Reshaping a nanobody against a bacterial transcriptional regulator

The target is a transcriptional regulator from Liquorilactobacillus hordei, or possibly one domain of it. The site in question is a mostly helical surface mixing charged, polar and hydrophobic side chains.

The target sequence: MKKSTVRKVEDILRDYPKIDRYIEKLEQKARYAAETTTITIDENKALNAFKKQRDVIDDCLNECSKDTEKIIKELYFKRYPQFTLNGIVENHIVSVGHNKAYQLRNNFIEDVAKGMGLYDL

The starting binder, a 124-residue nanobody: QVQLQESGGGLVQAGGSLKLSCTASGLTRNIRLMGWFRQIARKKREFVASIHTNTDVTNYLDSVKGRFIISRDDAKNTLYLQMNSLKPEDTAVYYCAAVLRSGYTIDEDNVDYWGQGTQVTVSS

Numbering runs sequentially along each chain, without an antibody scheme. All structures and binding changes here are computed predictions, not observations. Each variant makes swaps in the template, the best binder so far. The first template is the starting nanobody, which the model cannot place with confidence.

What does N54R, in CDR2, do to predicted affinity? It raises it sharply. The binder now settles into place, with its new arginine lying against target L61, hydrogen-bonding to N62 and forming a salt bridge with E69. Arginine's long stem and charged tip seem to suit this mix of greasy and acidic neighbors. This becomes the template.

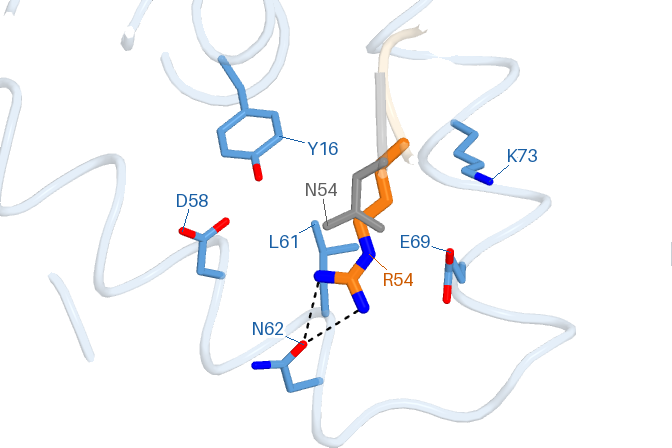
N54R near target L61, N62 and E69, with the old side chain gray, the new one orange and target residues blue. These views use one predicted model apiece and draw its polar contacts as dashes; the text counts only contacts that most of the models share.

Can T53V/R54D, both in CDR2, be regarded as beneficial? No, the pair is predicted to be very detrimental, and the placement becomes uncertain. Binder T53 only grazes target K73, so the likelier culprit is the aspartate, which replaces the salt bridge to target E69 with a like charge.

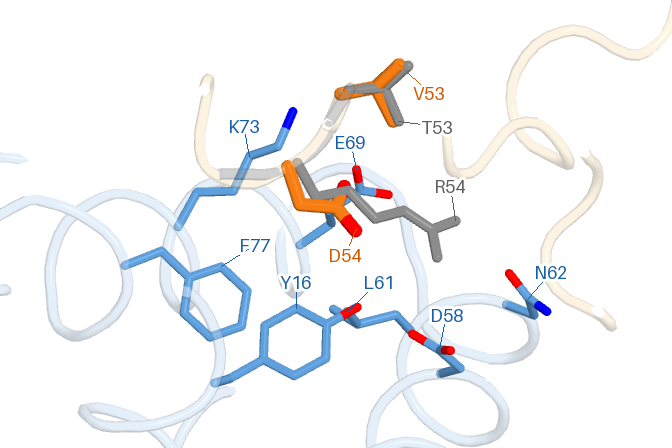
T53V/R54D laid onto the template's pose, near target L61, N62, E69 and K73.

After R29Q/T55I, in CDR1 and CDR2, does the binder hold on more or less avidly? Much less, the model suggests, with no reliable docking. In the template, R29 pairs with target E69 and hydrogen-bonds to the backbone of L61, C64 and S65, while T55 nestles against target Y16, P17 and F77. Either lost charge or added bulk could be responsible.

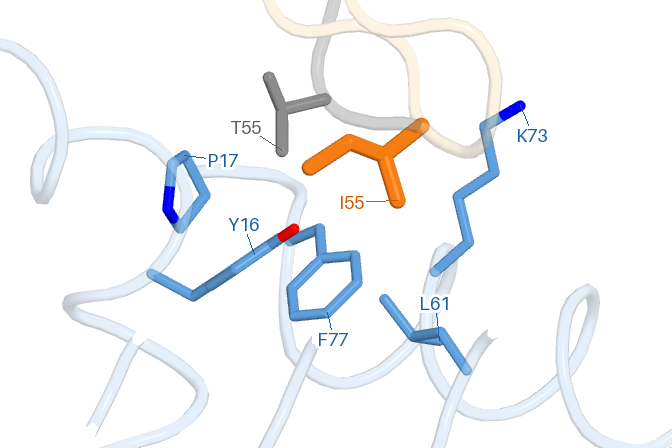
T55I beside target Y16, P17 and F77.

Does T53I, in CDR2, bind better or worse than the template? Better, by prediction. Isoleucine only brushes target K73, as threonine does, so its own contacts don't explain the gain. The effect may be indirect, since binder R32 now rests against the target's D58 and R54, despite sharing the latter's charge. T53I carries forward.

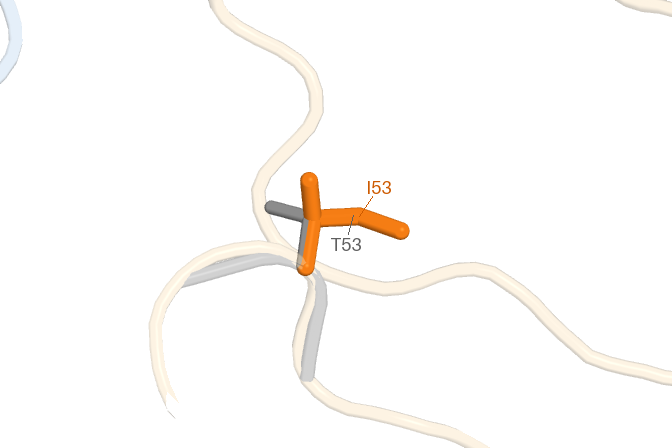
T53I, with no target residue close enough to be drawn.

Is binding impaired by N30S in CDR1? Yes, severely in the model. Asparagine sits against target N62, which the shorter serine hardly reaches. Binder R32 also loses its salt bridge to target D58 and its contact with target R54, suggesting that position 30 helps seat the loop.

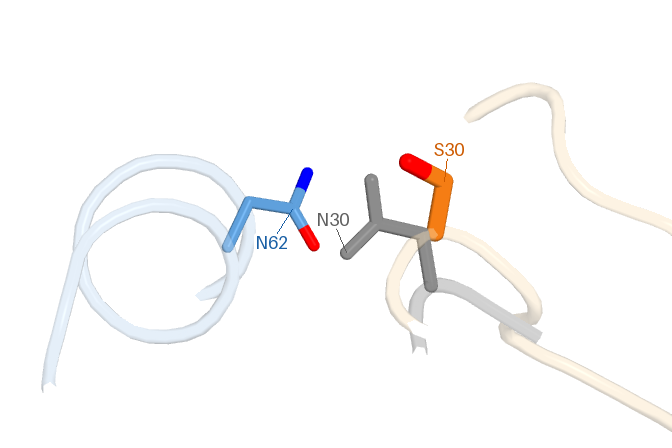
N30S next to target N62.

What is the predicted effect of R32L in CDR1? Negative, and strongly so. The arginine forms salt bridges with target D20 and D58 and leans on target R54. Leucine gives up the charge, apparently without enough in return, and the binder has no dependable position.

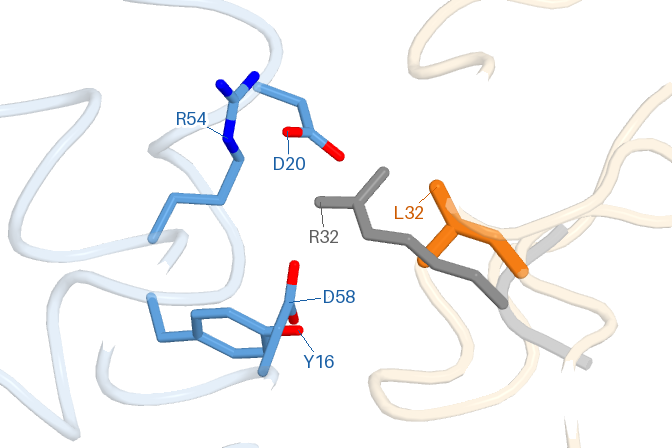
R32L among target Y16, D20, R54 and D58.

What does N30S/R54S/D56H, across CDR1 and CDR2, do to affinity? It lowers the predicted affinity greatly, and the docking becomes unreliable. Besides repeating the costly N30S, it removes the salt bridges from binder R54 to target E69 and from binder D56 to target K73. Their shares of the damage cannot be separated.

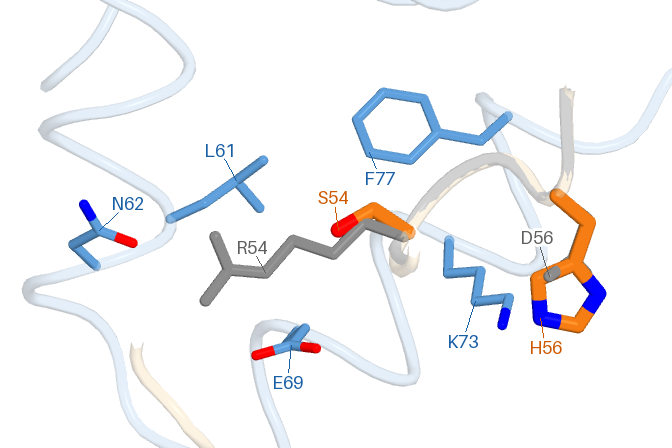
R54S and D56H laid onto the template's pose, near target N62, E69 and K73.

Is R54W/T58V/G103Y, in CDR2 and CDR3, beneficial? No, it is computed to be detrimental. Tryptophan covers target D58, L61, N62 and E69 but lacks arginine's hydrogen bond and salt bridge. Binder positions 58 and 103 lose their faint contacts, R29 loses its bridge to target E69, and N30 leaves target N62. The large ring may be displacing CDR1, though it is not tested alone.

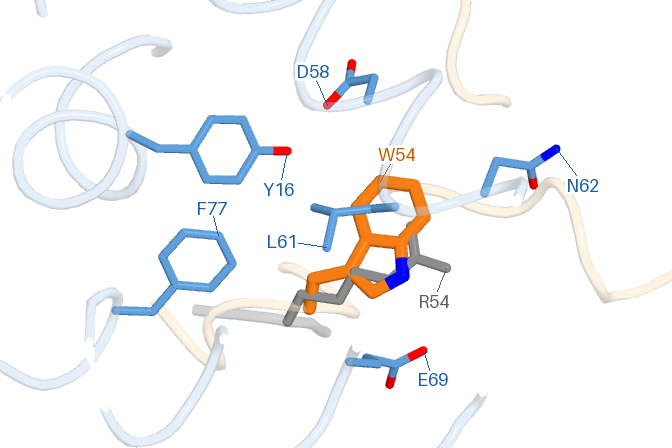
R54W against target D58, L61, N62 and E69.

With R32F/Y104L, in CDR1 and CDR3, is binding more or less avid? More avid, the prediction says. Phenylalanine trades arginine's salt bridges for close contact with target D58 and N62, and ends the like-charge encounter with target R54. Since leucine fares badly at 32, a broad, flat ring may matter more than greasiness.

Meanwhile L104 lies along target D20, R21 and E24, where tyrosine has no lasting contact, and binder S102 gains a hydrogen bond to target Y16. The swaps share the credit, and both enter the template.

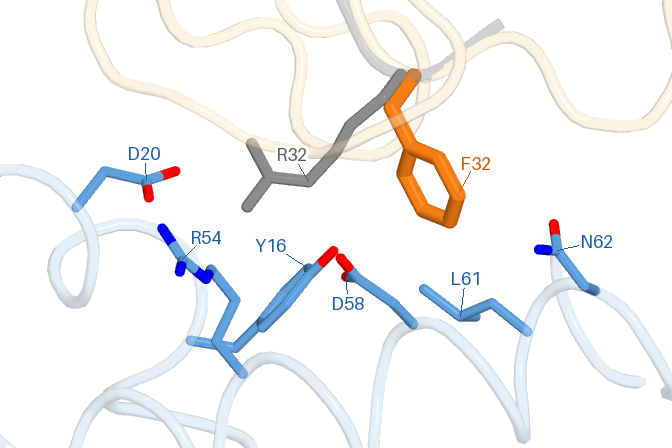
R32F near target D20, R54, D58 and N62.

Would N30R/R54I/G103L, touching all three CDRs, bind better or worse? Far worse in the model, which can no longer place it reliably. Isoleucine cannot keep arginine's polar links to target N62 and E69, and N30's contact with target N62 is disturbed. Binder G103 hydrogen-bonds to target D20 through its backbone, an arrangement that an added side chain might upset.

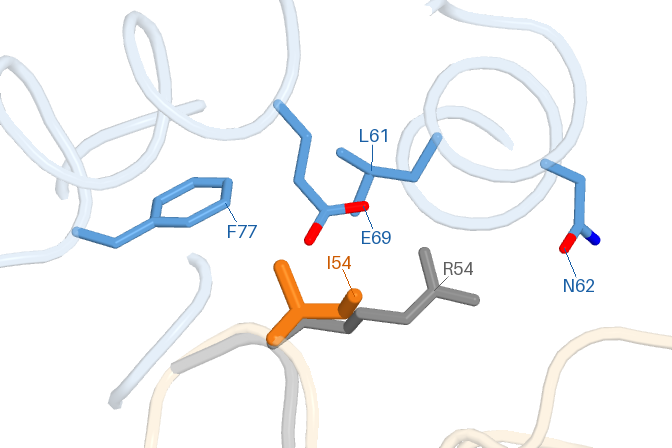
R54I near target L61, N62, E69 and F77.

Is binding impaired by N30K/I53V/R54F, in CDR1 and CDR2? Not at all; predicted binding is enhanced. Phenylalanine gives up the salt bridge to target E69 but fits against L61, E69 and F77. The new lysine supplies a bridge to that same glutamate and hydrogen-bonds to the backbone of target L61 and C64, while binder R29 loses backbone bonds nearby. V53 still only skims target K73.

Elsewhere, binder F32 reaches target L61, and framework D74 pairs with target K66. Lysine plausibly takes over the charge pairing, freeing position 54 for hydrophobic contact, though no swap is isolated. All three join the template.

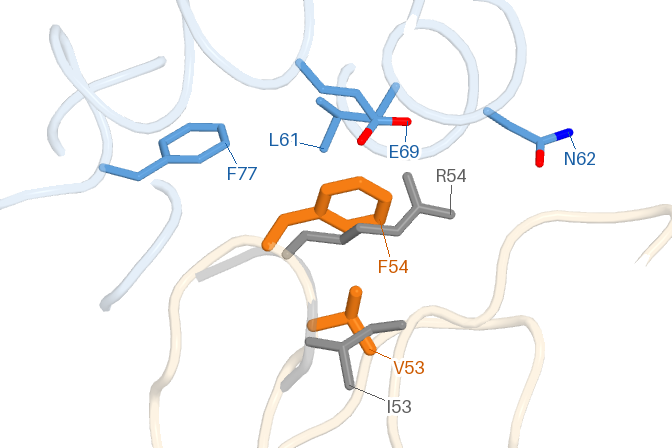
I53V and R54F, with target L61, N62, E69 and F77.

What is the effect of V57T/N110Q, in CDR2 and CDR3? Neutral, as computed. Valine touches target P17, whereas threonine hydrogen-bonds to its backbone, perhaps an even trade. Neither residue at 110 engages the target steadily. Binder K30 adds contacts with target L61 and N62 to no evident benefit, and the template stays.

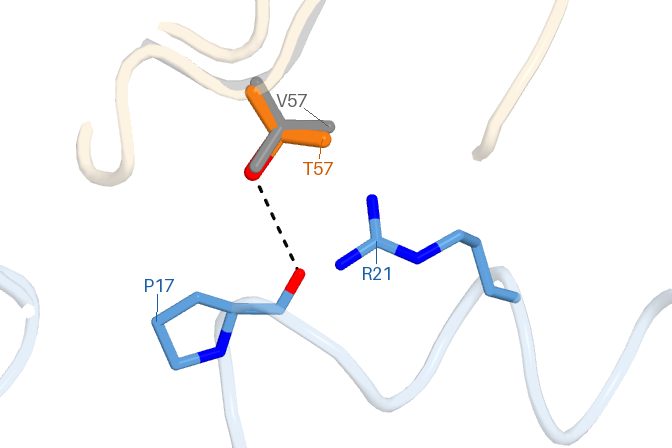
V57T beside target P17 and R21.

What does V53D/F54E/T55W, all in CDR2, do to affinity? The modelled affinity falls steeply, and no trustworthy pose remains. Two acids arrive near target E69, one replacing the ring that contacts L61 and F77. Tryptophan may also be too large for threonine's niche by target Y16, P17 and F77.

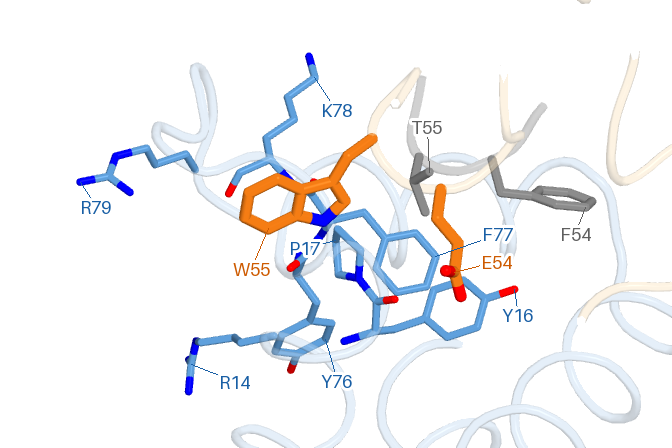
F54E and T55W laid onto the template's pose, near target Y16, P17 and F77.

Can F32S/L104W, in CDR1 and CDR3, be counted as helpful? No, it is predicted to be very harmful. Serine abandons the ring's contacts with target D58, L61 and N62. The binder shifts, and tryptophan lands on target Y16, P17, I19, D20 and R54, hydrogen-bonding to D58, instead of following leucine along R21 and E24. Binder H52 and S102 lose their hydrogen bonds to target Y16, and F54 leaves target F77. One well-connected residue seems poor compensation for disrupting the rest.

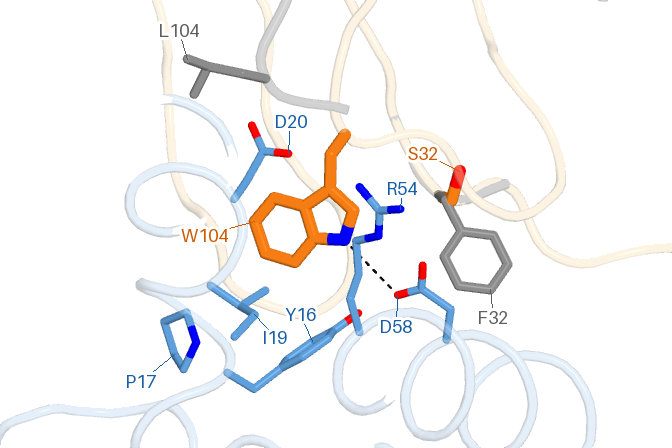
F32S/L104W with the old binder laid onto the new pose, near target Y16, D20, R54 and D58.

After V57T/D107T/N110Q, in CDR2 and CDR3, is the grip tighter or looser? Apparently neither; predicted binding looks unchanged. T57 again hydrogen-bonds to the backbone of target P17. Binder positions 107 and 110 make no sustained contact before or after, which probably explains their tolerance. None of these swaps is kept.

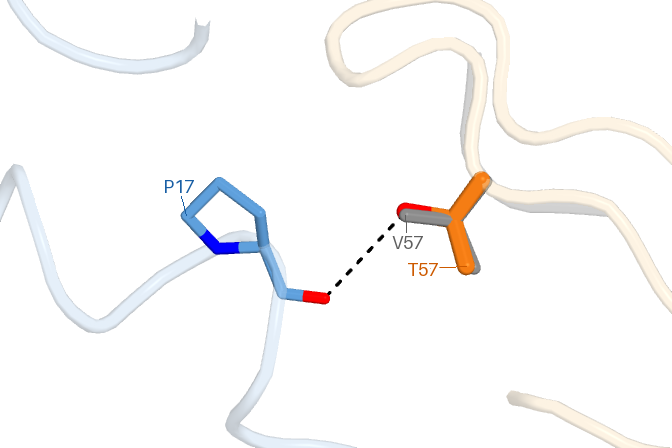
V57T next to target P17.

Does V53N, in CDR2, bind better or worse than the template? Worse; computed binding drops. Both residues only graze target K73, so direct contact offers little explanation. Further off, binder L104 loses its hold on target E24 as T105 gains a hydrogen bond to it. Together with T53I, this suggests that a branched hydrophobic residue here supports the loops' arrangement.

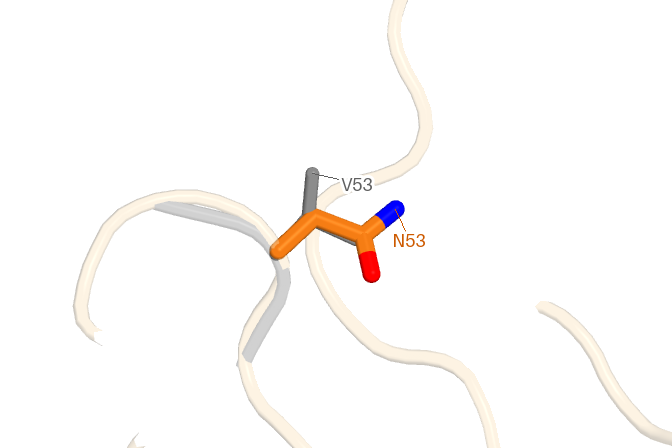
V53N, with no target residue near enough to be drawn.

Is binding impaired by R29N/F32L/D56V, in CDR1 and CDR2? Yes, heavily in the prediction, and the pose is uncertain. Binder R29 has no steady contact left to lose, so the other swaps are likelier causes. Leucine, already poor at 32, replaces the ring against target D58, L61 and N62, and valine removes the salt bridge to target K73.

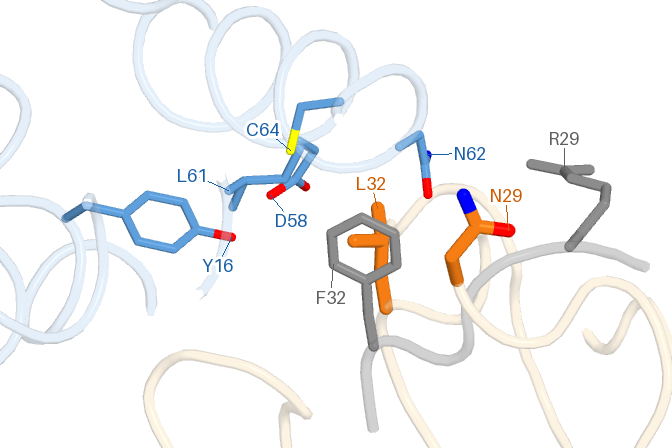
R29N and F32L, with target D58, L61, N62 and C64.

What is the modelled effect of S102N in CDR3? Negative. Serine hydrogen-bonds to target Y16 and D58 and touches target R54. Asparagine keeps the Y16 bond and the R54 contact but merely presses against D58, and neighboring binder G103 loses its backbone bond to target D20. The larger side chain seems to disturb a closely fitted polar network.

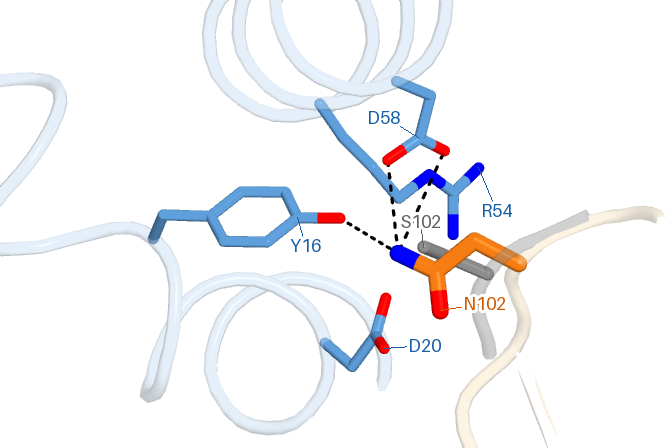
S102N among target Y16, D20, R54 and D58.

The best design overall is the template that emerges from N30K/I53V/R54F. It differs from the start by N30K/R32F/T53V/N54F/Y104L, is predicted to bind far better, and has a confidently modelled interface.

Its sequence: QVQLQESGGGLVQAGGSLKLSCTASGLTRKIFLMGWFRQIARKKREFVASIHVFTDVTNYLDSVKGRFIISRDDAKNTLYLQMNSLKPEDTAVYYCAAVLRSGLTIDEDNVDYWGQGTQVTVSS

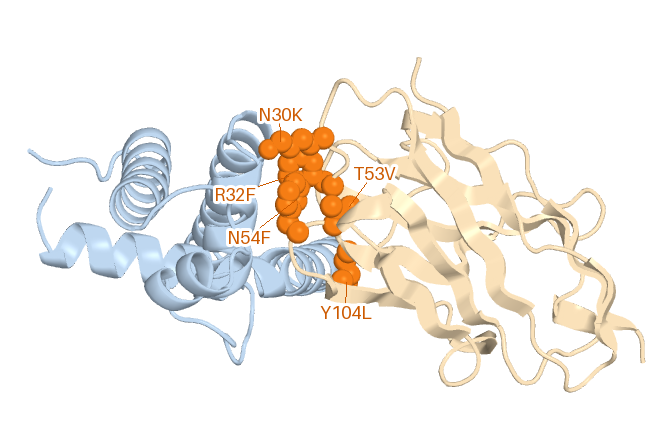
The final complex, target pale blue and binder pale orange, with side chains that differ from the start as orange spheres.

For this target, the predictions favor phenylalanines at binder positions 32 and 54, flanking target L61, together with a positive charge that reaches target E69. Arginine at 54 can provide that charge, but the best design uses K30. Binder D56 and D74 supply acidic partners for target K73 and K66.

Around target Y16 and P17, the favored design keeps H52, a compact T55, and valine or threonine at 57. In CDR3 it uses small S102 and G103 to hydrogen-bond with target Y16, D58 and D20, and L104 to lie along target R21 and E24. Position 53 does best with a branched hydrophobic residue, while 107 and 110 tolerate the changes tried.

The predictions argue most directly against serine at 30, leucine at 32, and asparagine at 53 or 102. On the weaker evidence of combined swaps, they also disfavor acids at 54, losing D56, and extra bulk at 55 or 103.